The binder covers a strand near the N-terminus of its target, a histidine phosphatase family protein from Pseudomonadota, along with the helices that flank that strand.

Target sequence: MPTRLFLVRHGATELTAEDRFSGATDVPLSEEGRKQVENLASRLAGEPLDAIYASPMGRTVETARILAKPHGAEVRVETESALREIDYGHWEGKTRAEVEAQCGDEYDNWQEDPLTIAPRDGESGVQVLARALPVVRRIVEQHHQGSVLVVCHKGTNRLLISSLLGFDARGYRDR

Starting minibinder, 65 residues: LRHLFSERRKTKEVFAIDFNPDGTITVLRITLDFEKGTITLIKTILAPDPDGDDEVVLVEERPMQ

In silico complex, binder last:
């Protein structure tokens, strides 16, 4: 019997389409995002889940709560701050175009190696993995032969998946 | 190290799930088989309506590292 990990990004938000660096900014789910999460919840209703863990952002907590509904009160949603998105530092809230224009050399260097290079006051991919991967491994170990669901973010999920598959994590932005 | 993904279990499954702008949901199922030393990848696109037709768009098996 396998140990199962559902690694889920939060549902779509109302402002996610603008190509902004948004790690720490707390934007709510859109109506379409909620419907998508409800669709997934329906499909997962038959899966036994031991627990659900979420990044503490509103969008991830709401996603987790929707996913928890079919499983009753015994499956609790717990938050883990280590699952938060990459902190983009002084790029937070800016579009890619604004960062290119204002911070071009820094942005170009980061694009070549976002695993080891961080935006000023932000996090590199290695720093994210250093906080997130041990927590995910602990969660999986706590639910041996069971099933656990983890709700987090695009960047953090890509880093976790790359690490678990043994890929070169430097490419996490492209994959 | 020996406690993480491998020792007493023959397989582990990881599901990476994304919500797409067109209303579909991408599910990437990753199976790690530590006895065979293989990774299996299955990618499925879930329809916007739960009763709709889902589509398997990738099936791949390869050796671990």
């Amino acid at each position: 019997m396998p140990t199962r990990l559902f690694l889920v990004r939060h549902g779509a938000t109302e402002l996610t389409a603008e190509d902004r660096f948004s790690g720490a900014t707390d934007v709510p789910l859109s109506e379409e995002g909620r419907k998508q999460v409800e669709n997934l919840a329906s499909r997962l209703a038959g899966e036994p889940l031991d627990a659900i863990y979420a990044s503490p952002m509103g969008r991830t907590v709401e996603t987790a709560r929707i996913l928890a509904k079919p499983h009753g009160a015994e499956v609790r949603v717990e938050t883990e701050s280590a699952l938060r998105e990459i902190d983009y530092g002084h790029w937070e809230g800016k579009t890619r175009a604004e960062v290119e224009a204002q911070c071009g050399d820094e942005y170009d260097n980061w694009q070549e190696d976002p695993l080891t290079i961080a935006p000023r006051d932000g996090e590199s991919g290695v720093q994210v993995l250093a906080r997130a991967l041990p927590v995910v491994r602990r969660i999986v170990e706590q639910h041996h032969q069971g099933s656990v669901l983890v709700v987090c973010h695009k960047g953090t999920n890509r880093l976790l998946i790359s690490s678990l598959l043994g890929f070169d994590a430097r490419g996490y932005r492209d994959r | 190290l020996r406690h993480l993904f491998s020792e007493r279990r023959k397989t582990k499954e990881v599901f990476a799930i994304d919500f797409n702008p067109d209303g579909t949901i991408t599910v990437l199922r990753i199976t790690l088989d530590f006895e065979k030393g293989t990774i299996t990848l299955i990618k499925t696109i879930l329809a916007p309506d739960p009763d709709g037709d889902d589509e398997v768009v990738l099936v791949e098996e390869r050796p671990m590292q």

The binder's first strand pairs with the target strand through backbone hydrogen bonds, while its other strands and loops reach the helices. Every structure and binding outcome here is computed, not measured. Each step mutates the baseline, the best design so far, and mutations carry forward only when they yield a new baseline.

Q: What would you expect if R9I were applied to the binder?

A: Expect weaker binding, likely. Binder Arg9, in the N-terminal loop, only grazes target His144 and Gln145. With Ile9 the binder docks differently, and this residue lies against target Ala17 and makes a backbone hydrogen bond to Gln36. The loss may reflect the altered docking more than any single contact.

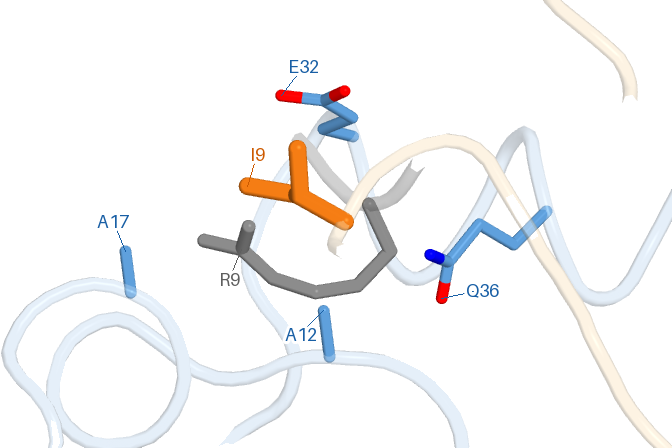
R9I near target Ala17 and Gln36, with the old binder overlaid on the new pose, the old side chain gray, the new one orange and target residues blue. In every panel, a dashed line is a polar contact in that particular model; the text counts only contacts that most of the models share.

Q: Is the variant with E13S and I30V worse at binding than the baseline?

A: Yes, it is predicted to be far worse. Binder Glu13, in the first strand, pairs with the backbone of target Thr3 and Leu5 and forms a salt bridge with Arg4. Binder Ile30, in the second strand, rests on target Ile161 and Leu165. The variant sits differently and loses both sets of contacts, and this step cannot apportion the blame.

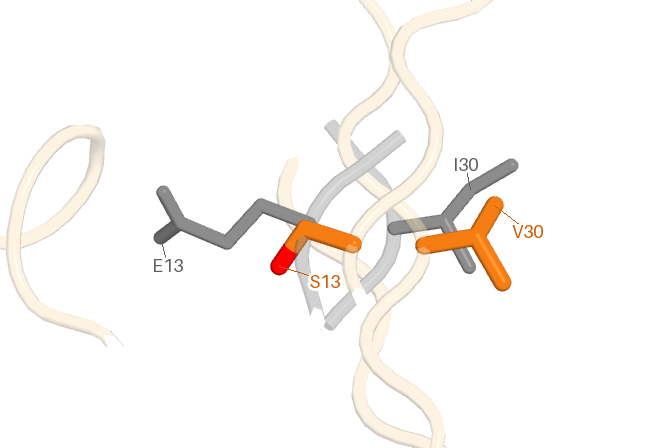
E13S and I30V, with the old binder overlaid on the new pose.

Q: Relative to the baseline, is the variant with F19I and G23S a tighter or a looser binder?

A: Much tighter, by prediction, and it becomes the baseline. Binder Phe19 fills a site lined by target residues Val8 to Gly11, Gln36, Val37 and Leu40, of which the smaller isoleucine keeps only Gln36 and Val37. Binder Ser23 adds a hydrogen bond to target Gln36, and the binder's N-terminal loop gains contacts with target Val136, Arg137 and Val140. This mixed exchange does not readily explain so large a gain.

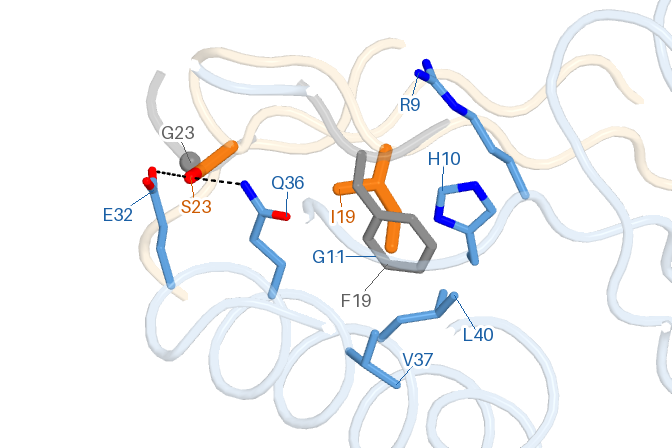
F19I and G23S with target Gln36, Val37 and Leu40.

Q: Do F5V and I17K together damage binding?

A: They do; modelled binding suffers. Binder Phe5 leans on target Val140, while binder Ile17 pairs with the target strand and nestles against its Val8 and the helical Leu40. Neither replacement holds a lasting contact, and the binder docks differently. A charge in that hydrophobic site is a plausible cause, though shrinking Phe5 may contribute.

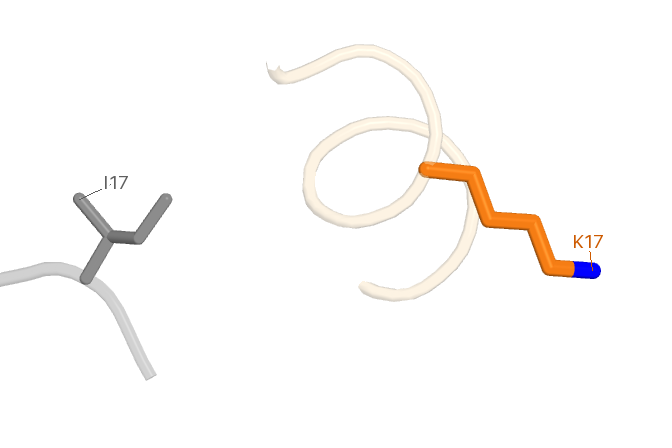
I17K, with the old binder overlaid on the new pose.

Q: Does the S23G variant outperform the baseline at binding?

A: No, they are predicted to perform alike, so Ser23 stays. Glycine gives up the hydrogen bond to target Gln36 at no evident cost. That bond therefore seems dispensable, which points toward F19I as the source of the earlier gain.

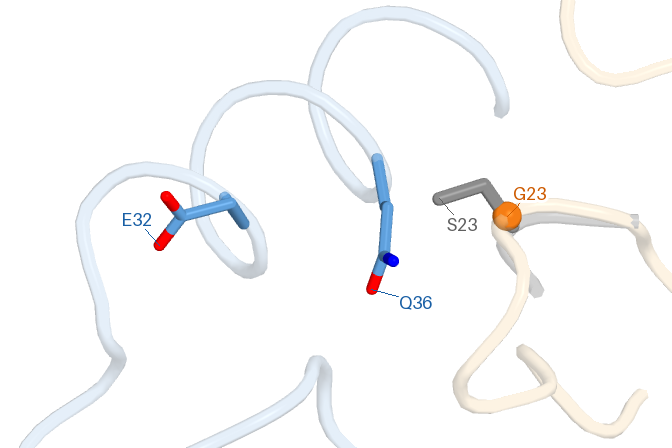
S23G beside target Glu32 and Gln36.

Q: What would you expect from F15W with I25L?

A: Expect roughly unchanged binding. Binder Trp15, like phenylalanine, lies against target Arg4 and Phe6 and keeps the backbone pairing, so there appears to be room for a larger ring. Binder Leu25 only skims target Leu40, where isoleucine sits more snugly.

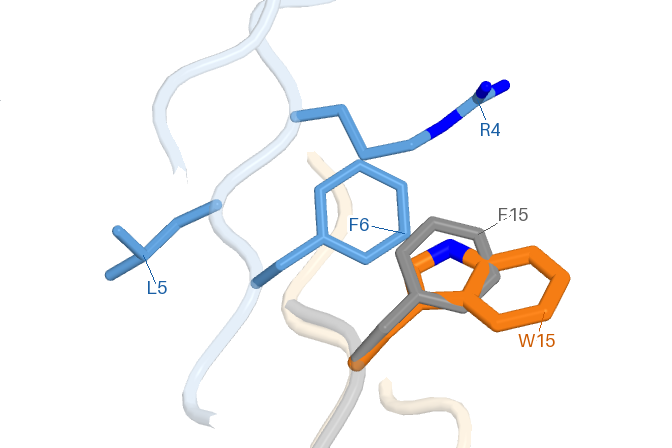
F15W with target Arg4, Leu5 and Phe6.

Q: Is the variant with R2K and I30P worse at binding than the baseline?

A: Yes, its computed binding is worse. Binder position 2 hardly engages the target in either form. Binder Ile30 touches target Ile161, Leu164 and Leu165, whereas proline keeps only Leu165. The binder shifts, and its N-terminal loop loses contacts with target Val136, Arg137 and Val140. Proline lacks a backbone amide hydrogen and may distort the second strand, although its effect is not isolated.

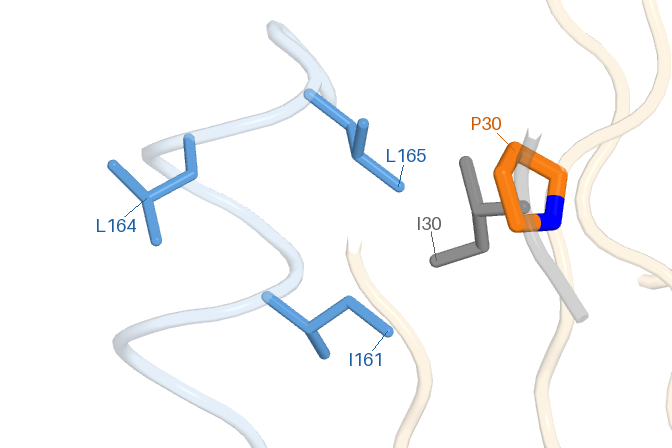
I30P with target Ile161, Leu164 and Leu165.

Q: Do L1M and R62Y make a tighter or a looser binder than the baseline?

A: Neither; predicted affinity is about the same. Binder Met1 loses the contact that leucine makes with target Leu164, and binder position 62 merely brushes target Leu165 as either arginine or tyrosine. Both positions seem peripheral.

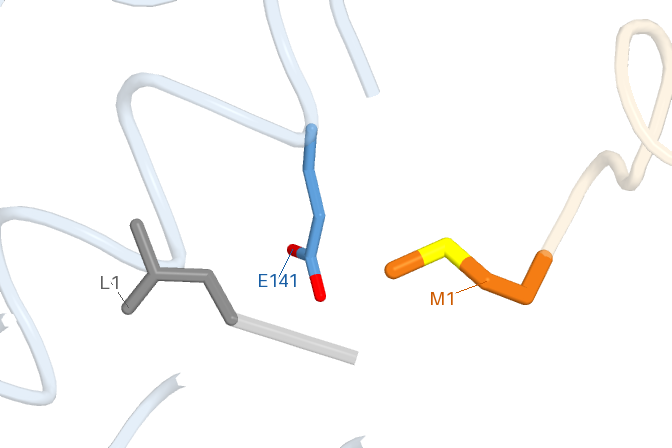
L1M near target Glu141, with the old binder overlaid on the new pose.

Q: Do P21G and D54P damage binding?

A: They don't; modelled binding is stable. Binder position 21 only grazes target Gln36 before and after. Replacing binder Asp54 removes a salt bridge to target Arg43, while binder Ile25 gains contact with that arginine. The bridge may be worth little, or the new packing may offset it.

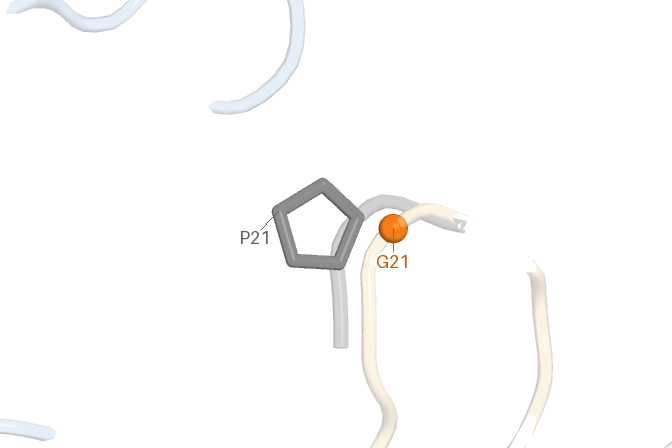
P21G in a binder loop.

Q: Does the variant with K10L and I17F outperform the baseline?

A: No, it is predicted to bind less well. Binder position 10 has no lasting target contact either way. Binder Phe17 keeps the backbone pairing and reaches target Phe6 and Leu44 as well as Val8 and Leu40, but binder Asp18 loses its contact with target Arg9. The ring may crowd the site, though the contacts do not settle the cause.

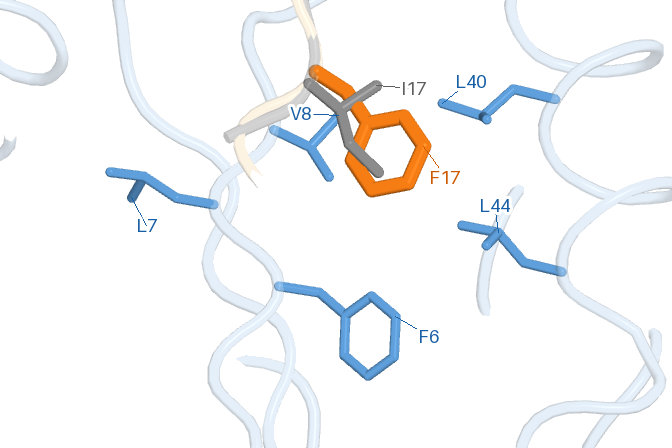
I17F among target Phe6, Val8, Leu40 and Leu44.

Q: What would you expect if E7Q and I30V were applied?

A: Expect binding to stay about level. Binder Gln7 just reaches target His144, where glutamate has no regular partner. Binder Val30 keeps target Leu165 but lets go of Ile161 and Leu164. Since valine is tolerated here, E13S becomes the likelier cause of the earlier large loss, albeit on a different baseline.

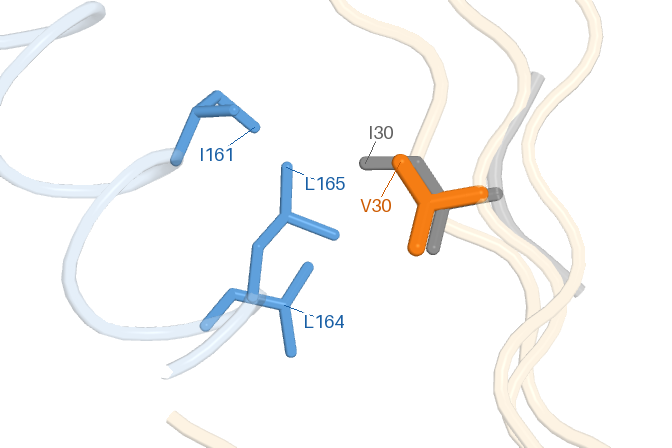
I30V facing target Ile161, Leu164 and Leu165.

Q: Is the variant with D18E and I25L worse at binding than the baseline?

A: No, the predictions are comparable. The longer binder Glu18 stays against target Arg9 and adds a salt bridge to Arg158. Binder Leu25 contacts target Arg43 as well as Leu40, while binder Asp54 loses its bridge to that arginine. These changes may cancel out.

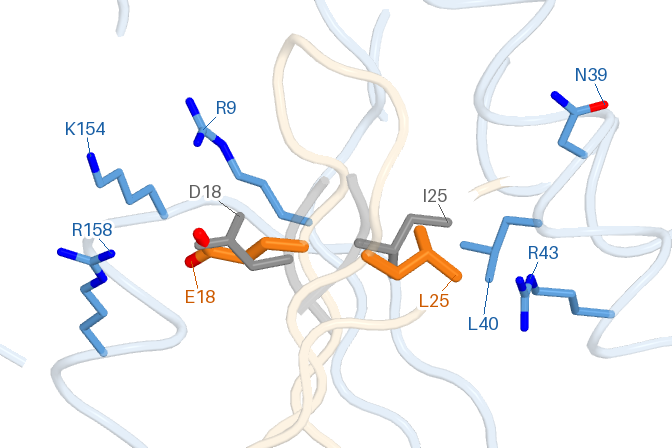
D18E and I25L with target Arg9, Leu40, Arg43 and Arg158.

Q: Is the variant with T11N and I19Q a tighter or a looser binder than the baseline?

A: Neither; computed affinity roughly matches. Binder Asn11 adds a backbone hydrogen bond with target Thr3, which threonine does not make in this baseline. Binder Gln19 keeps target Gln36, trades Val37 for Leu40 and hydrogen-bonds to the backbone of target Arg9. That bond may be what lets a polar group sit here.

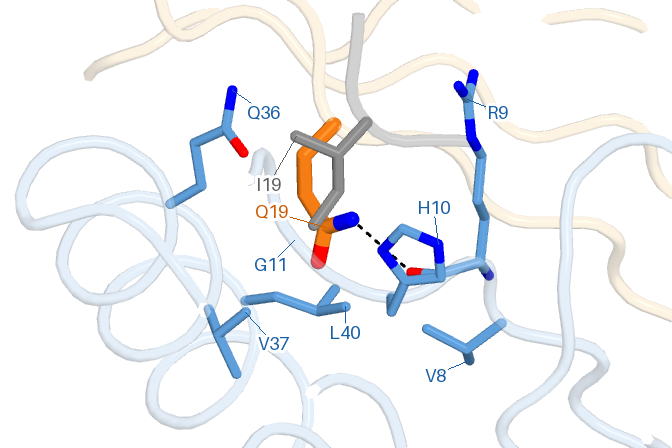
I19Q with target Arg9, Gln36, Val37 and Leu40.

Q: Do K12L and I19F damage binding?

A: They don't; predicted binding improves, and this is the new baseline. Binder Leu12 settles on target Thr3, which lysine scarcely reaches. The restored binder Phe19 again spans target Val8 to Gly11, Gln36, Val37 and Leu40. Fuller packing plausibly helps, but removing this same ring accompanies an earlier gain, so either its value depends on context or Leu12 supplies the benefit.

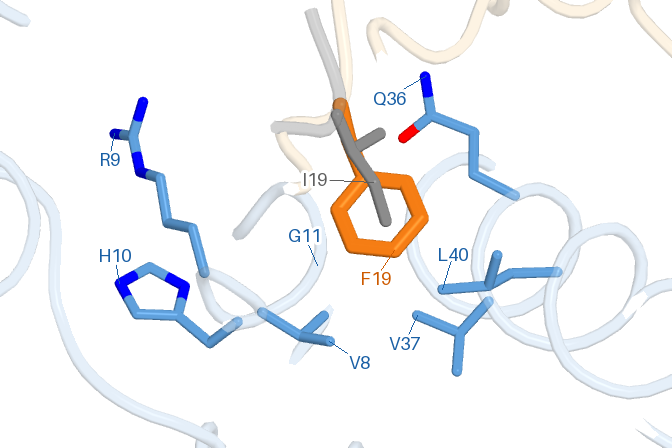
I19F among target Val8 to Gly11, Gln36, Val37 and Leu40.

Q: Does the variant with L4A and V14I outperform the baseline?

A: No, they are expected to bind alike. Binder Ala4 still touches target Arg137 and adds a backbone hydrogen bond to it. Binder Ile14 keeps valine's contact with target Leu5 but not with Leu164. Both positions seem to tolerate a change in hydrophobic size.

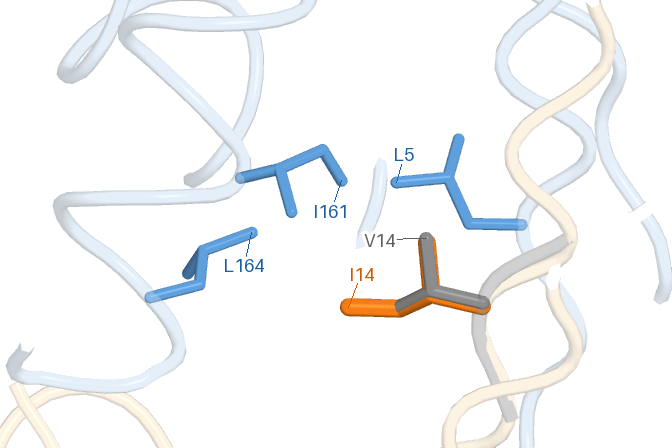
V14I with target Leu5, Ile161 and Leu164.

Q: What would you expect from R8E?

A: Expect little change in binding. Binder Arg8 forms a salt bridge with target Glu141, and glutamate puts a like charge there instead. The contacts alone suggest a penalty; perhaps water and loop flexibility soften the repulsion.

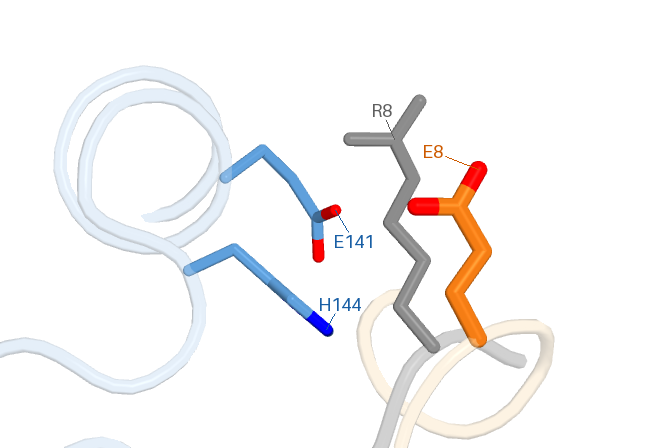
R8E near target Glu141 and His144.

Q: Is the R9I variant worse at binding than the present baseline?

A: No, it is predicted to be better, and it becomes the baseline. Binder Arg9 now hydrogen-bonds to target Thr3 and forms a salt bridge with Glu141. Isoleucine instead lies against target Val140, Glu141 and His144, while binder Ser6 takes up hydrogen bonding to that glutamate. The same mutation hurts in the first step, so the intervening changes have probably placed the loop where a hydrophobic side chain is useful.

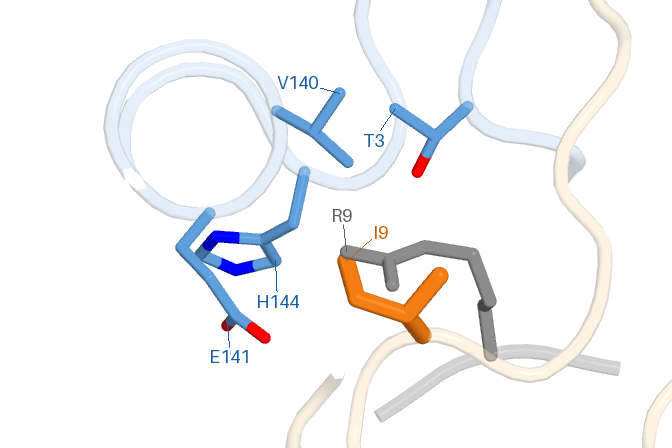
R9I with target Thr3, Val140, Glu141 and His144.

Q: Do F15Y and A16V make a tighter or a looser binder than the baseline?

A: Neither; modelled affinity holds steady. Binder Tyr15 keeps phenylalanine's contacts with target Arg4 and Phe6, and binder Val16 meets target Ile161 as alanine does. The extra atoms find no new partners, which may explain the tie.

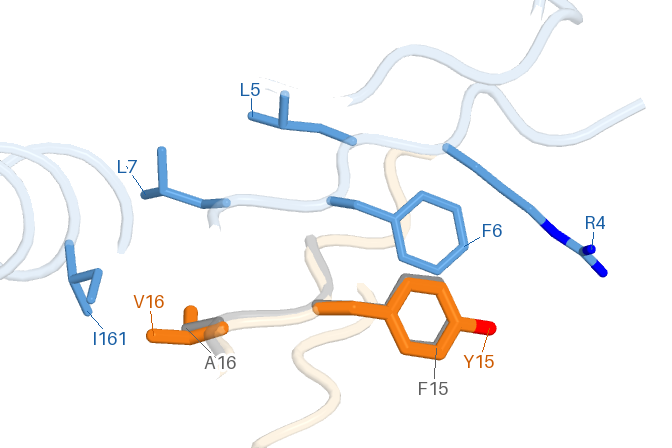
F15Y and A16V with target Arg4, Phe6 and Ile161.

The best design overall carries R9I, K12L and G23S, with binder Phe19 restored. It is predicted to bind far better than the start, and its interface is modelled with confidence.

Final sequence: LRHLFSERIKTLEVFAIDFNPDSTITVLRITLDFEKGTITLIKTILAPDPDGDDEVVLVEERPMQ

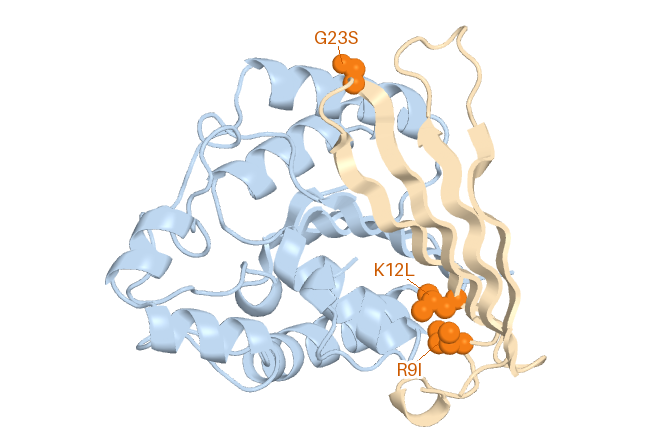
The final complex, with the target pale blue, the binder pale orange and the side chains that differ from the start as orange spheres.

The predictions favor a binder whose first strand pairs with the target backbone from Thr3 to Arg9. Along that binder strand, they favor glutamate at 13 beside target Arg4, an aromatic ring at 15, a small hydrophobic residue at 16 and isoleucine at 17 against target Val8 and Leu40. Binder position 19 accepts several side chains, with phenylalanine doing well alongside Leu12. On the helices, the favored partners are isoleucine or valine at binder position 30 for target Leu165 and, once the loop is suitably placed, binder Ile9 for target Val140 and His144.

The salt bridges from binder positions 8 and 54 and the hydrogen bond from Ser23 appear expendable. The binder changes to avoid, each inferred from a paired mutation, are serine at 13, lysine or a bulky ring at 17, and proline at 30.